Our target was the bacterial large ribosomal subunit protein uL23: MNKFDVIIKPLVTEKSMAEMENNKYTFQVAKNATKPEIKSAVEEIFNVKVEKVTTMNVRGKKKRQGATFGFTPSWKKAIVKLKEGSNTIEFFDSIQ

Our starting binder was a nanobody, numbered here sequentially along its chain: EVQLVESGGGVVQPGRSLRLSCAASGFRFVISLMHWVRQAPGKGLEWIGNIWFSGITEYNPSLKSLVTISRDDSTNTLYLQMNSLRAEDTAIYYCARSSPFAFSESHPLDGIDSWGKGTLVTVSS

Computed backbone of the complex, before any changes:
């Protein structure tokens, strides 16, 4: 699986932002992605060293569809812990 | 330095299609979150949609059926395809980059940290 097919986007919540201080980064990943695939993809995309990958399935949200409700699809979440001494994950160049 | 340069604007007849391009430089485009935003005359900014490094797109629900955002990481180029153009689509169209840590679906413009100069699209007979 291509690395950009595995890692879909970062997830940004108050909890996930706080976890970044502990070298943990949270991503939406492909539903069928395995922990080794996620580790390899993150290391390649972001030039980091990964210690541990934790995955979980997340239930979709209720959404109003006219007079009724539907659900968004379920999706897979991954929490990736970086090794001590690894680079951090940066999404921007320096702005200095 | 971050540079975003839009092109492809001009005058187009109603009902026609138009593809805009944005050439990006000065940052690592392949891992970026990129947006299109427009501003009609006398109006505020309207977020059109975004595209993540994975190629996954999110759109303003009111425009979702009319637009497609794509990227070409080999040329550092962002695209906006617009179909079935109407007079109300007349606007300056901006390419933009945002912080993924500040992105919110309810306030999608809040995370934008870099803007292009814009390209004018005029839809008229």
């Amino acid at each position: 699986m291509n690395k950009f097919d595995v890692i879909i986007k970062p997830l940004v919540t108050e909890k996930s932002m706080a976890e970044m201080e502990n070298n943990k980064y949270t991503f939406q990943v492909a539903k069928n992605a395995t922990k080794p695939e996620i580790k390899s993809a993150v290391e390649e995309i972001f030039n980091v060293k990964v210690e541990k990958v934790t995955t979980m399935n997340v239930r979709g949200k209720k959404k109003r569809q006219g007079a009724t409700f539907g659900f968004t699809p379920s999706w897979k979440k991954a929490i990736v812990k970086l090794k001590e001494g690894s680079n951090t994950i940066e999404f921007f160049d320096s702005i200095q | 330095e971050v540079q975003l340069v839009e092109s492809g604007g001009g005058v187009v007849q109603p009902g026609r299609s138009l593809r805009l391009s944005c050439a990006a430089s000065g940052f690592r485009f392949v891992i970026s979150l990129m947006h299109w935003v427009r501003q009609a005359p006398g109006k505020g900014l309207e977020w059109i949609g975004n595209i993540w490094f994975s190629g996954i797109t999110e759109y303003n629900p009111s425009l979702k059926s009319l637009v497609t955002i794509s990227r070409d990481d080999s040329t550092n180029t962002l695209y906006l395809q617009m179909n079935s153009l109407r007079a109300e689509d007349t606007a300056i169209y901006y390419c933009a980059r945002s912080s993924p840590f500040a992105f919110s679906e309810s306030h999608p413009l809040d995370g934008i940290d870099s803007w292009g100069k814009g390209t004018l699209v005029t839809v008229s007979s």

The site included a target strand carrying I8, K9 and P10, flanked by loop residues I7 and V12. Target helices supplied hydrophobic F4, M20, F46 and I89 and acidic D93, while strand residues Y25 and F27 added aromatic surface. Every structure you'll see was modeled, and every binding outcome was predicted from those models rather than measured. Each variant was built on the best design so far, the incumbent. We began with a nanobody that could not be placed reliably on the target.

Consider W52D, in the binder's CDR2. Relative to the incumbent, predicted affinity was lowered. A large aromatic ring gave way to a small acid, but neither design had a trustworthy pose, so contacts could not explain the loss.

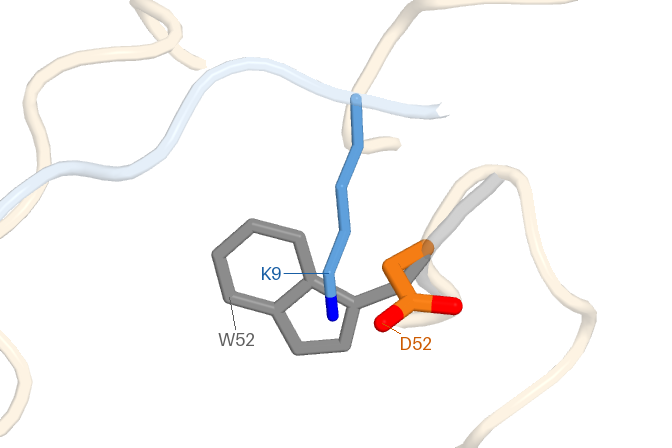
W52D near target K9, with the old binder laid onto the new pose, the old side chain gray, the new one orange and the target's residues blue. These views use one predicted model apiece and draw its polar contacts as dashes; the text goes by what most predictions agree on, which may be fewer bonds.

Next door, F53I was flagged for a possible loss of predicted affinity. Isoleucine kept the position hydrophobic while removing its ring, and the binder's placement stayed uncertain.

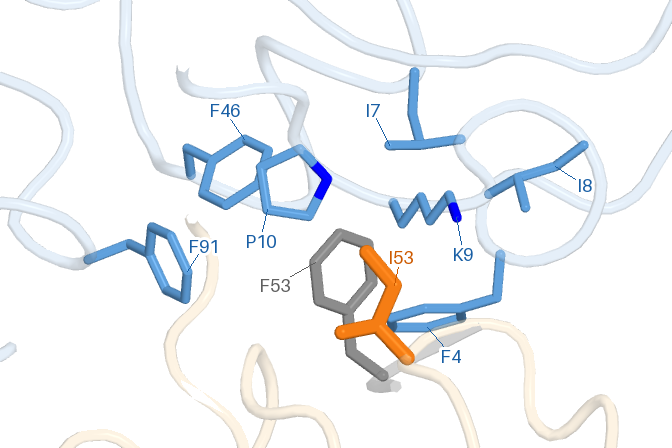
F53I with target F4, I7, P10 and F46.

With F53R in place, the target was predicted to be engaged worse than by the incumbent. This time a flexible, positive side chain replaced the ring, again with no dependable contacts to interpret.

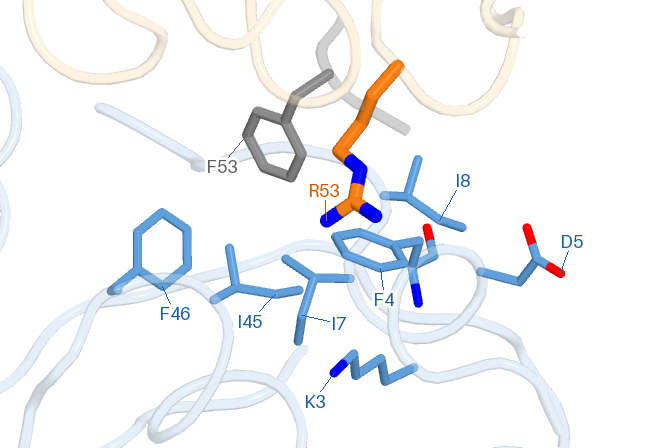
F53R with target F4, D5, I7 and F46.

For the S54I variant, also in CDR2, binding was expected to be weaker than the incumbent's. Trading a small hydroxyl group for branched hydrocarbon left the pose unresolved.

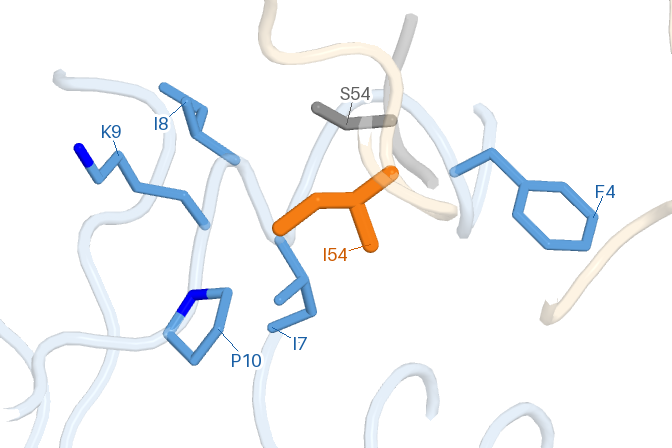
S54I with target F4, I7, I8, K9 and P10.

W52E left the binder's modeled hold looser than the incumbent's, still without a settled pose. Both acids had now fared worse than tryptophan, suggesting that losing the ring or adding negative charge was costly.

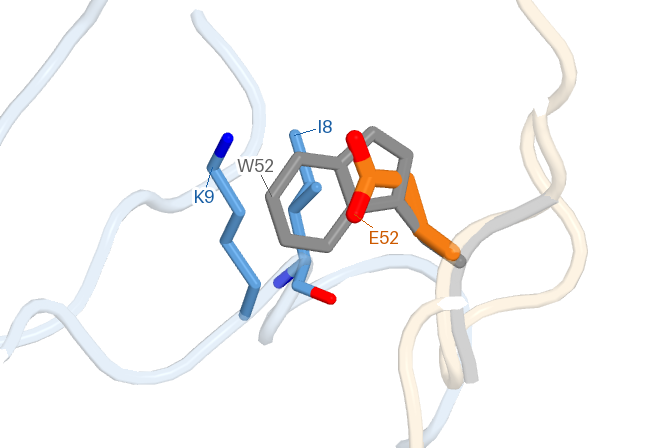
W52E near target I8 and K9, with the old binder laid onto the new pose.

Over in CDR3, the P100L variant's predicted affinity increased greatly. A well-defined pose emerged, with the backbone of binder L100 hydrogen-bonded to target D93. Proline restricts its backbone and lacks an amide hydrogen, so replacing it may have freed the loop to meet that aspartate. This variant became the incumbent.

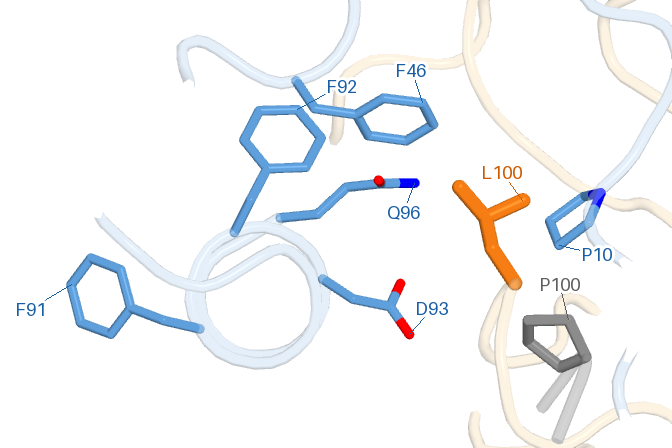
P100L with target P10, F46, F92 and D93.

Now consider F53V. Relative to the new incumbent, computed affinity was sharply lowered. Binder F53 had nestled against target F4, I7 and P10, whereas the valine variant had no reliable placement. Valine was probably too short to span that hydrophobic patch.

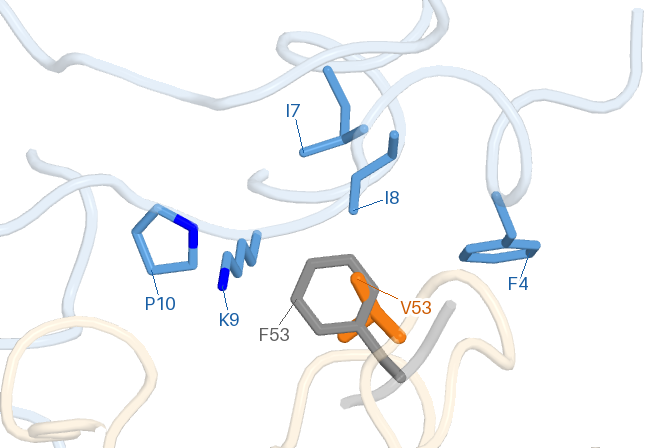
F53V with target F4, I7 and P10.

I56R, in CDR2, raised a flag for a large predicted affinity loss. Binder I56 had rested against target I8, and with arginine the pose became uncertain. A long, charged side chain plausibly made a poor partner for that nonpolar neighbor.

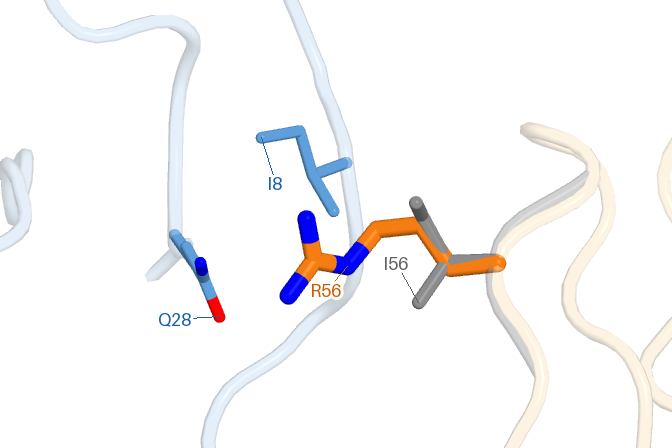
I56R near target I8 and Q28, with the variant laid onto the earlier design's pose.

With S99R in CDR3, the target was predicted to be engaged better than by the incumbent. Serine had hydrogen-bonded to target D93; arginine instead lay against target D93 and S94, and binder F101 gained a backbone hydrogen bond to D93. Positive charge near the acid may have helped, as may the new backbone bond. S99R was carried forward alongside P100L.

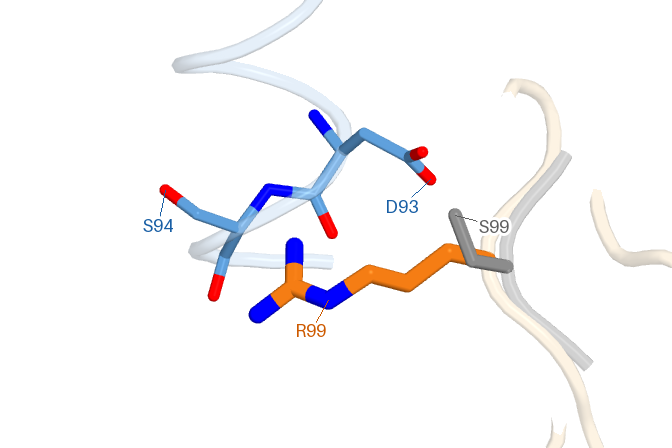
S99R with target D93 and S94.

For the R99I variant, expected binding was much weaker than the incumbent's. Arginine's contacts with target D93 and S94 gave way to an unresolved complex. A branched, nonpolar residue seemed ill suited to this polar spot.

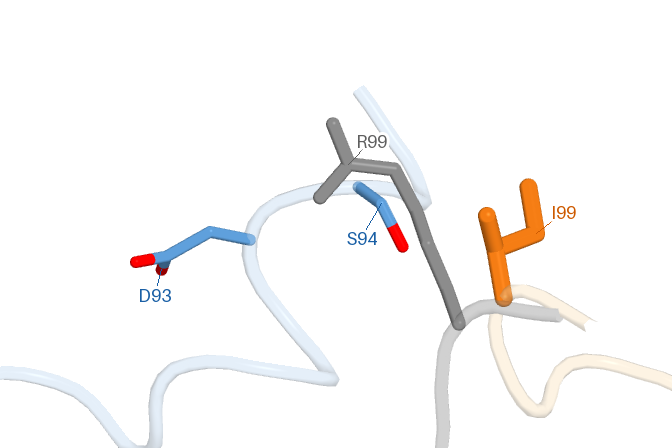
R99I with target D93 and S94.

F103A, further along CDR3, left the predicted hold far looser. Binder F103 had only grazed target V12, yet the alanine variant could not be placed with confidence. So slight a contact hardly explained the result; perhaps the ring supported the loop's own shape.

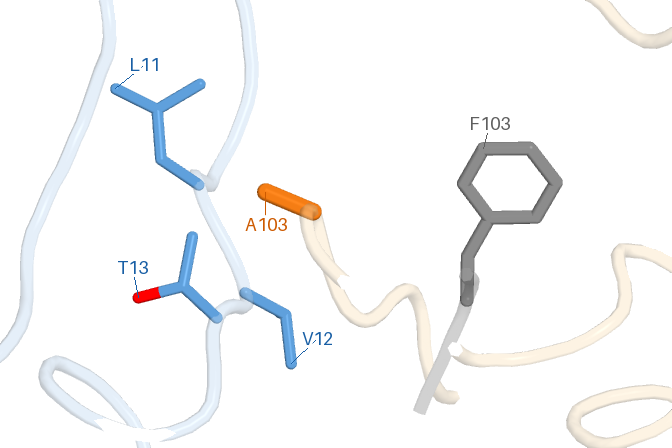
F103A near target L11, V12 and T13, with the variant laid onto the earlier design's pose.

The I56L variant's computed affinity increased. Where isoleucine had touched target I8, leucine reached both I8 and K9. These side chains are isomers, and moving the branch outward apparently gave a better fit along the strand while keeping the position nonpolar. I56L joined P100L and S99R in the incumbent.

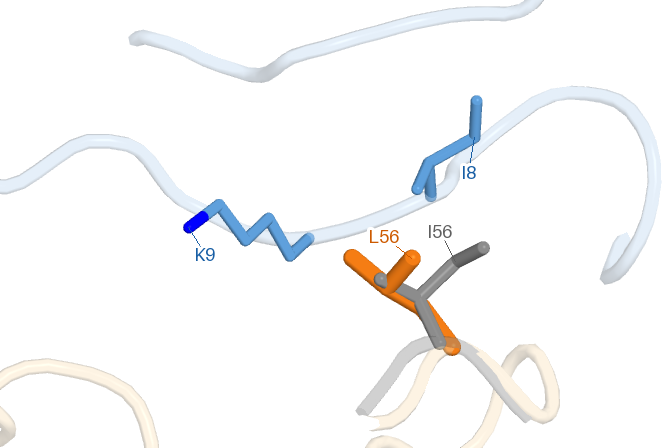
I56L with target I8 and K9.

Take S54N. Against the incumbent, predicted affinity fell steeply. Binder S54 had sat against target I8 and hydrogen-bonded to its backbone, while asparagine yielded no credible pose. Asparagine can form hydrogen bonds too, so serine's small size and geometry probably mattered.

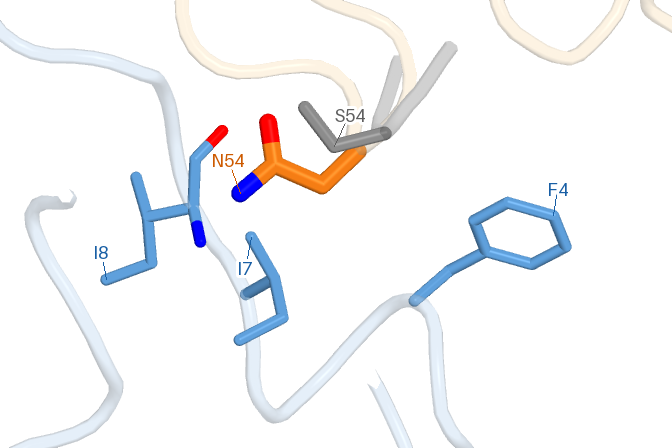
S54N with target F4, I7 and I8.

R99K was flagged as making little or no difference to predicted affinity. Lysine lay against target D93 just as arginine did in the incumbent, suggesting that either long, positive side chain would serve. The incumbent kept R99.

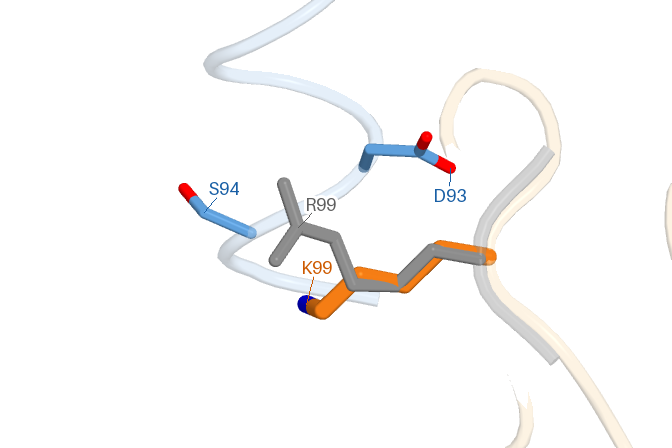
R99K with target D93 and S94.

With F53W in place, modeled engagement was far worse than the incumbent's. Phenylalanine had contacted target F4, I7 and P10. Tryptophan spread over target F4, I8, K9, P10 and F46 and hydrogen-bonded to the backbone of I7, but binder L100 lost its packing against target F46. The larger ring may have gained its contacts at CDR3's expense, which is a reason to look beyond the mutated residue.

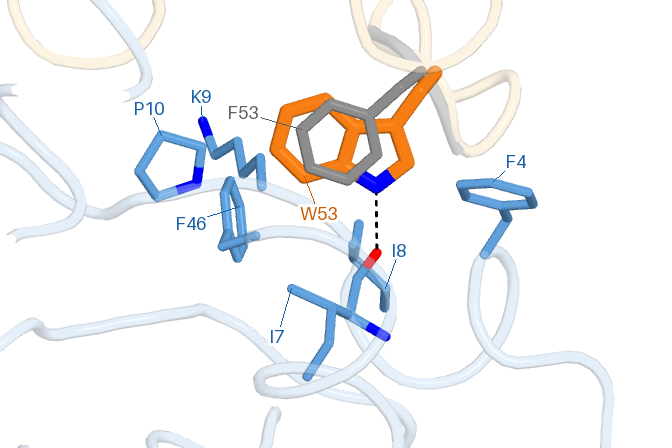
F53W with target F4, I7, I8, K9, P10 and F46.

For the S54M variant, binding was expected to be much weaker than the incumbent's. Methionine removed the hydroxyl that could bond to the backbone of target I8, and the pose became unreliable. Like isoleucine and asparagine, it may simply have been too large here.

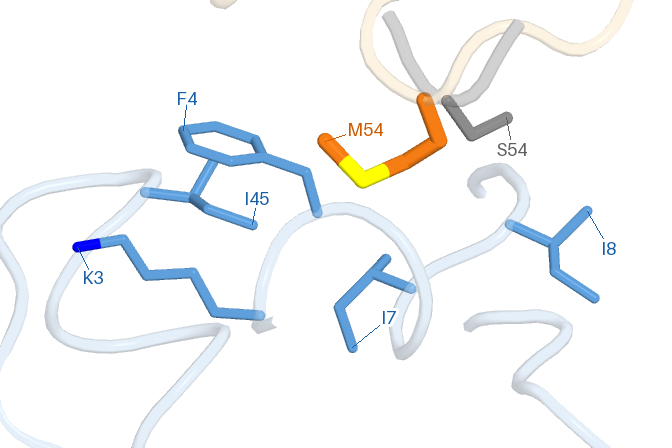
S54M with target F4, I7, I8 and I45.

R99E left the computed hold looser than the incumbent's. Where arginine had leaned on target D93, glutamate brought a negative charge close to it, presumably causing repulsion. Notice, though, that uncharged isoleucine had suffered a larger setback, so charge was unlikely to be the whole story.

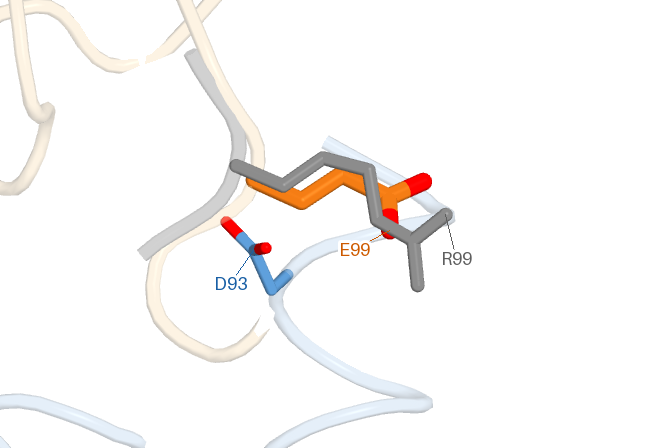
R99E with target D93.

The L100I variant's predicted affinity decreased greatly. Leucine had packed against target F46 and D93, with a backbone hydrogen bond to D93; isoleucine touched target P10 instead. Binder F101 also lost its packing and backbone bond to target D93. Branching closer to the backbone seemed to displace this stretch of CDR3.

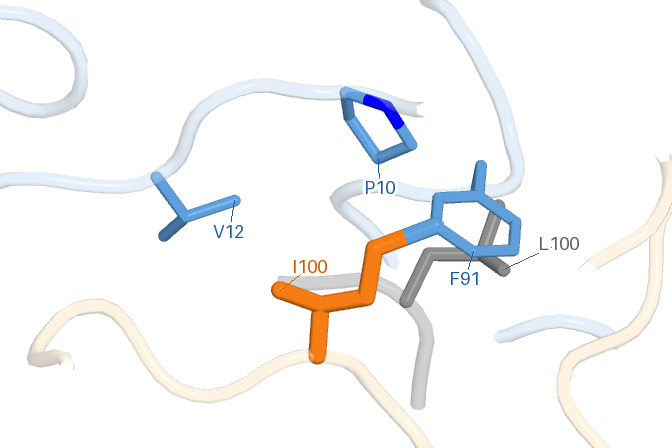
L100I near target P10, V12 and F91, with the old binder laid onto the new pose.

Consider E58W, in CDR2. Relative to the incumbent, predicted affinity was greatly lowered. Binder E58 had formed a salt bridge with target K9, and the tryptophan variant had no well-defined pose. Losing the charge pair was a likely cause, though added bulk may have contributed.

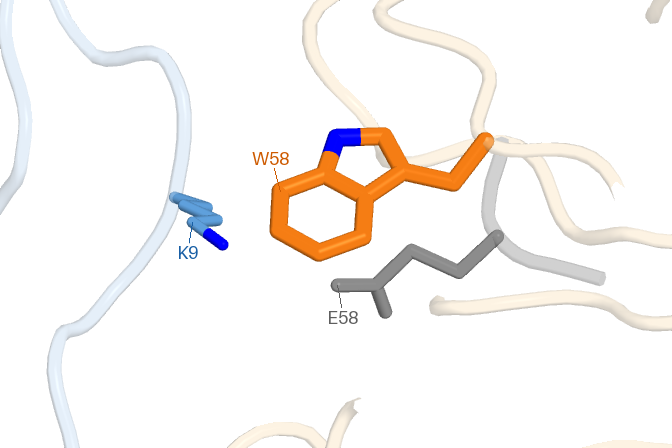
E58W with target K9.

The best design overall therefore carried I56L, S99R and P100L. It had a confidently modeled interface and was predicted to bind far better than the starting nanobody.

Here was its sequence: EVQLVESGGGVVQPGRSLRLSCAASGFRFVISLMHWVRQAPGKGLEWIGNIWFSGLTEYNPSLKSLVTISRDDSTNTLYLQMNSLRAEDTAIYYCARSRLFAFSESHPLDGIDSWGKGTLVTVSS

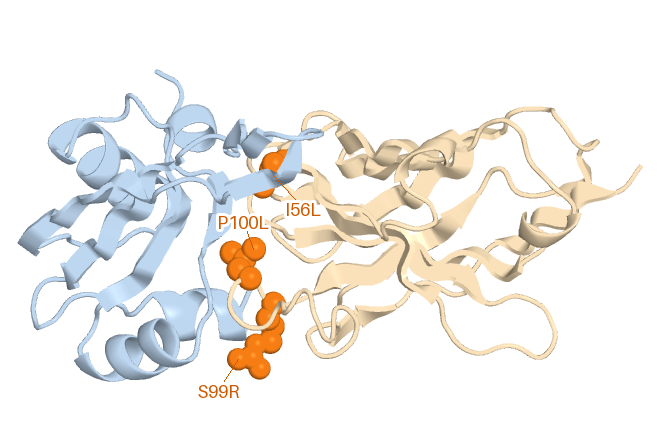
The whole final complex, with the target pale blue, the binder pale orange and the side chains that differ from the start as orange spheres.

So what did this target want from a binder? In CDR3, the predictions favored leucine at 100, over proline or isoleucine, packed against target F46, with the backbones of binder L100 and F101 bonded to target D93. At binder position 99 they favored arginine or lysine and disfavored glutamate and, especially, isoleucine. They also favored keeping binder F103 over trimming it to alanine, despite its marginal contact. Binder F101 covered target P10, M20, Y25, F27 and I89, while V30 and I31 in CDR1 met target F4, although no mutation tested these binder positions.

In CDR2, the predictions favored W52 against target K9 and P10, phenylalanine at 53 on the hydrophobic patch around target F4, a small serine at 54 bonded to the target backbone, leucine at 56 along target I8 and K9, and glutamate at 58 paired with target K9. They argued against acids at binder position 52, either shrinking or enlarging the side chain at 53, arginine at 53 or 56, extra bulk at 54, and trading the salt bridge at 58 for a large ring.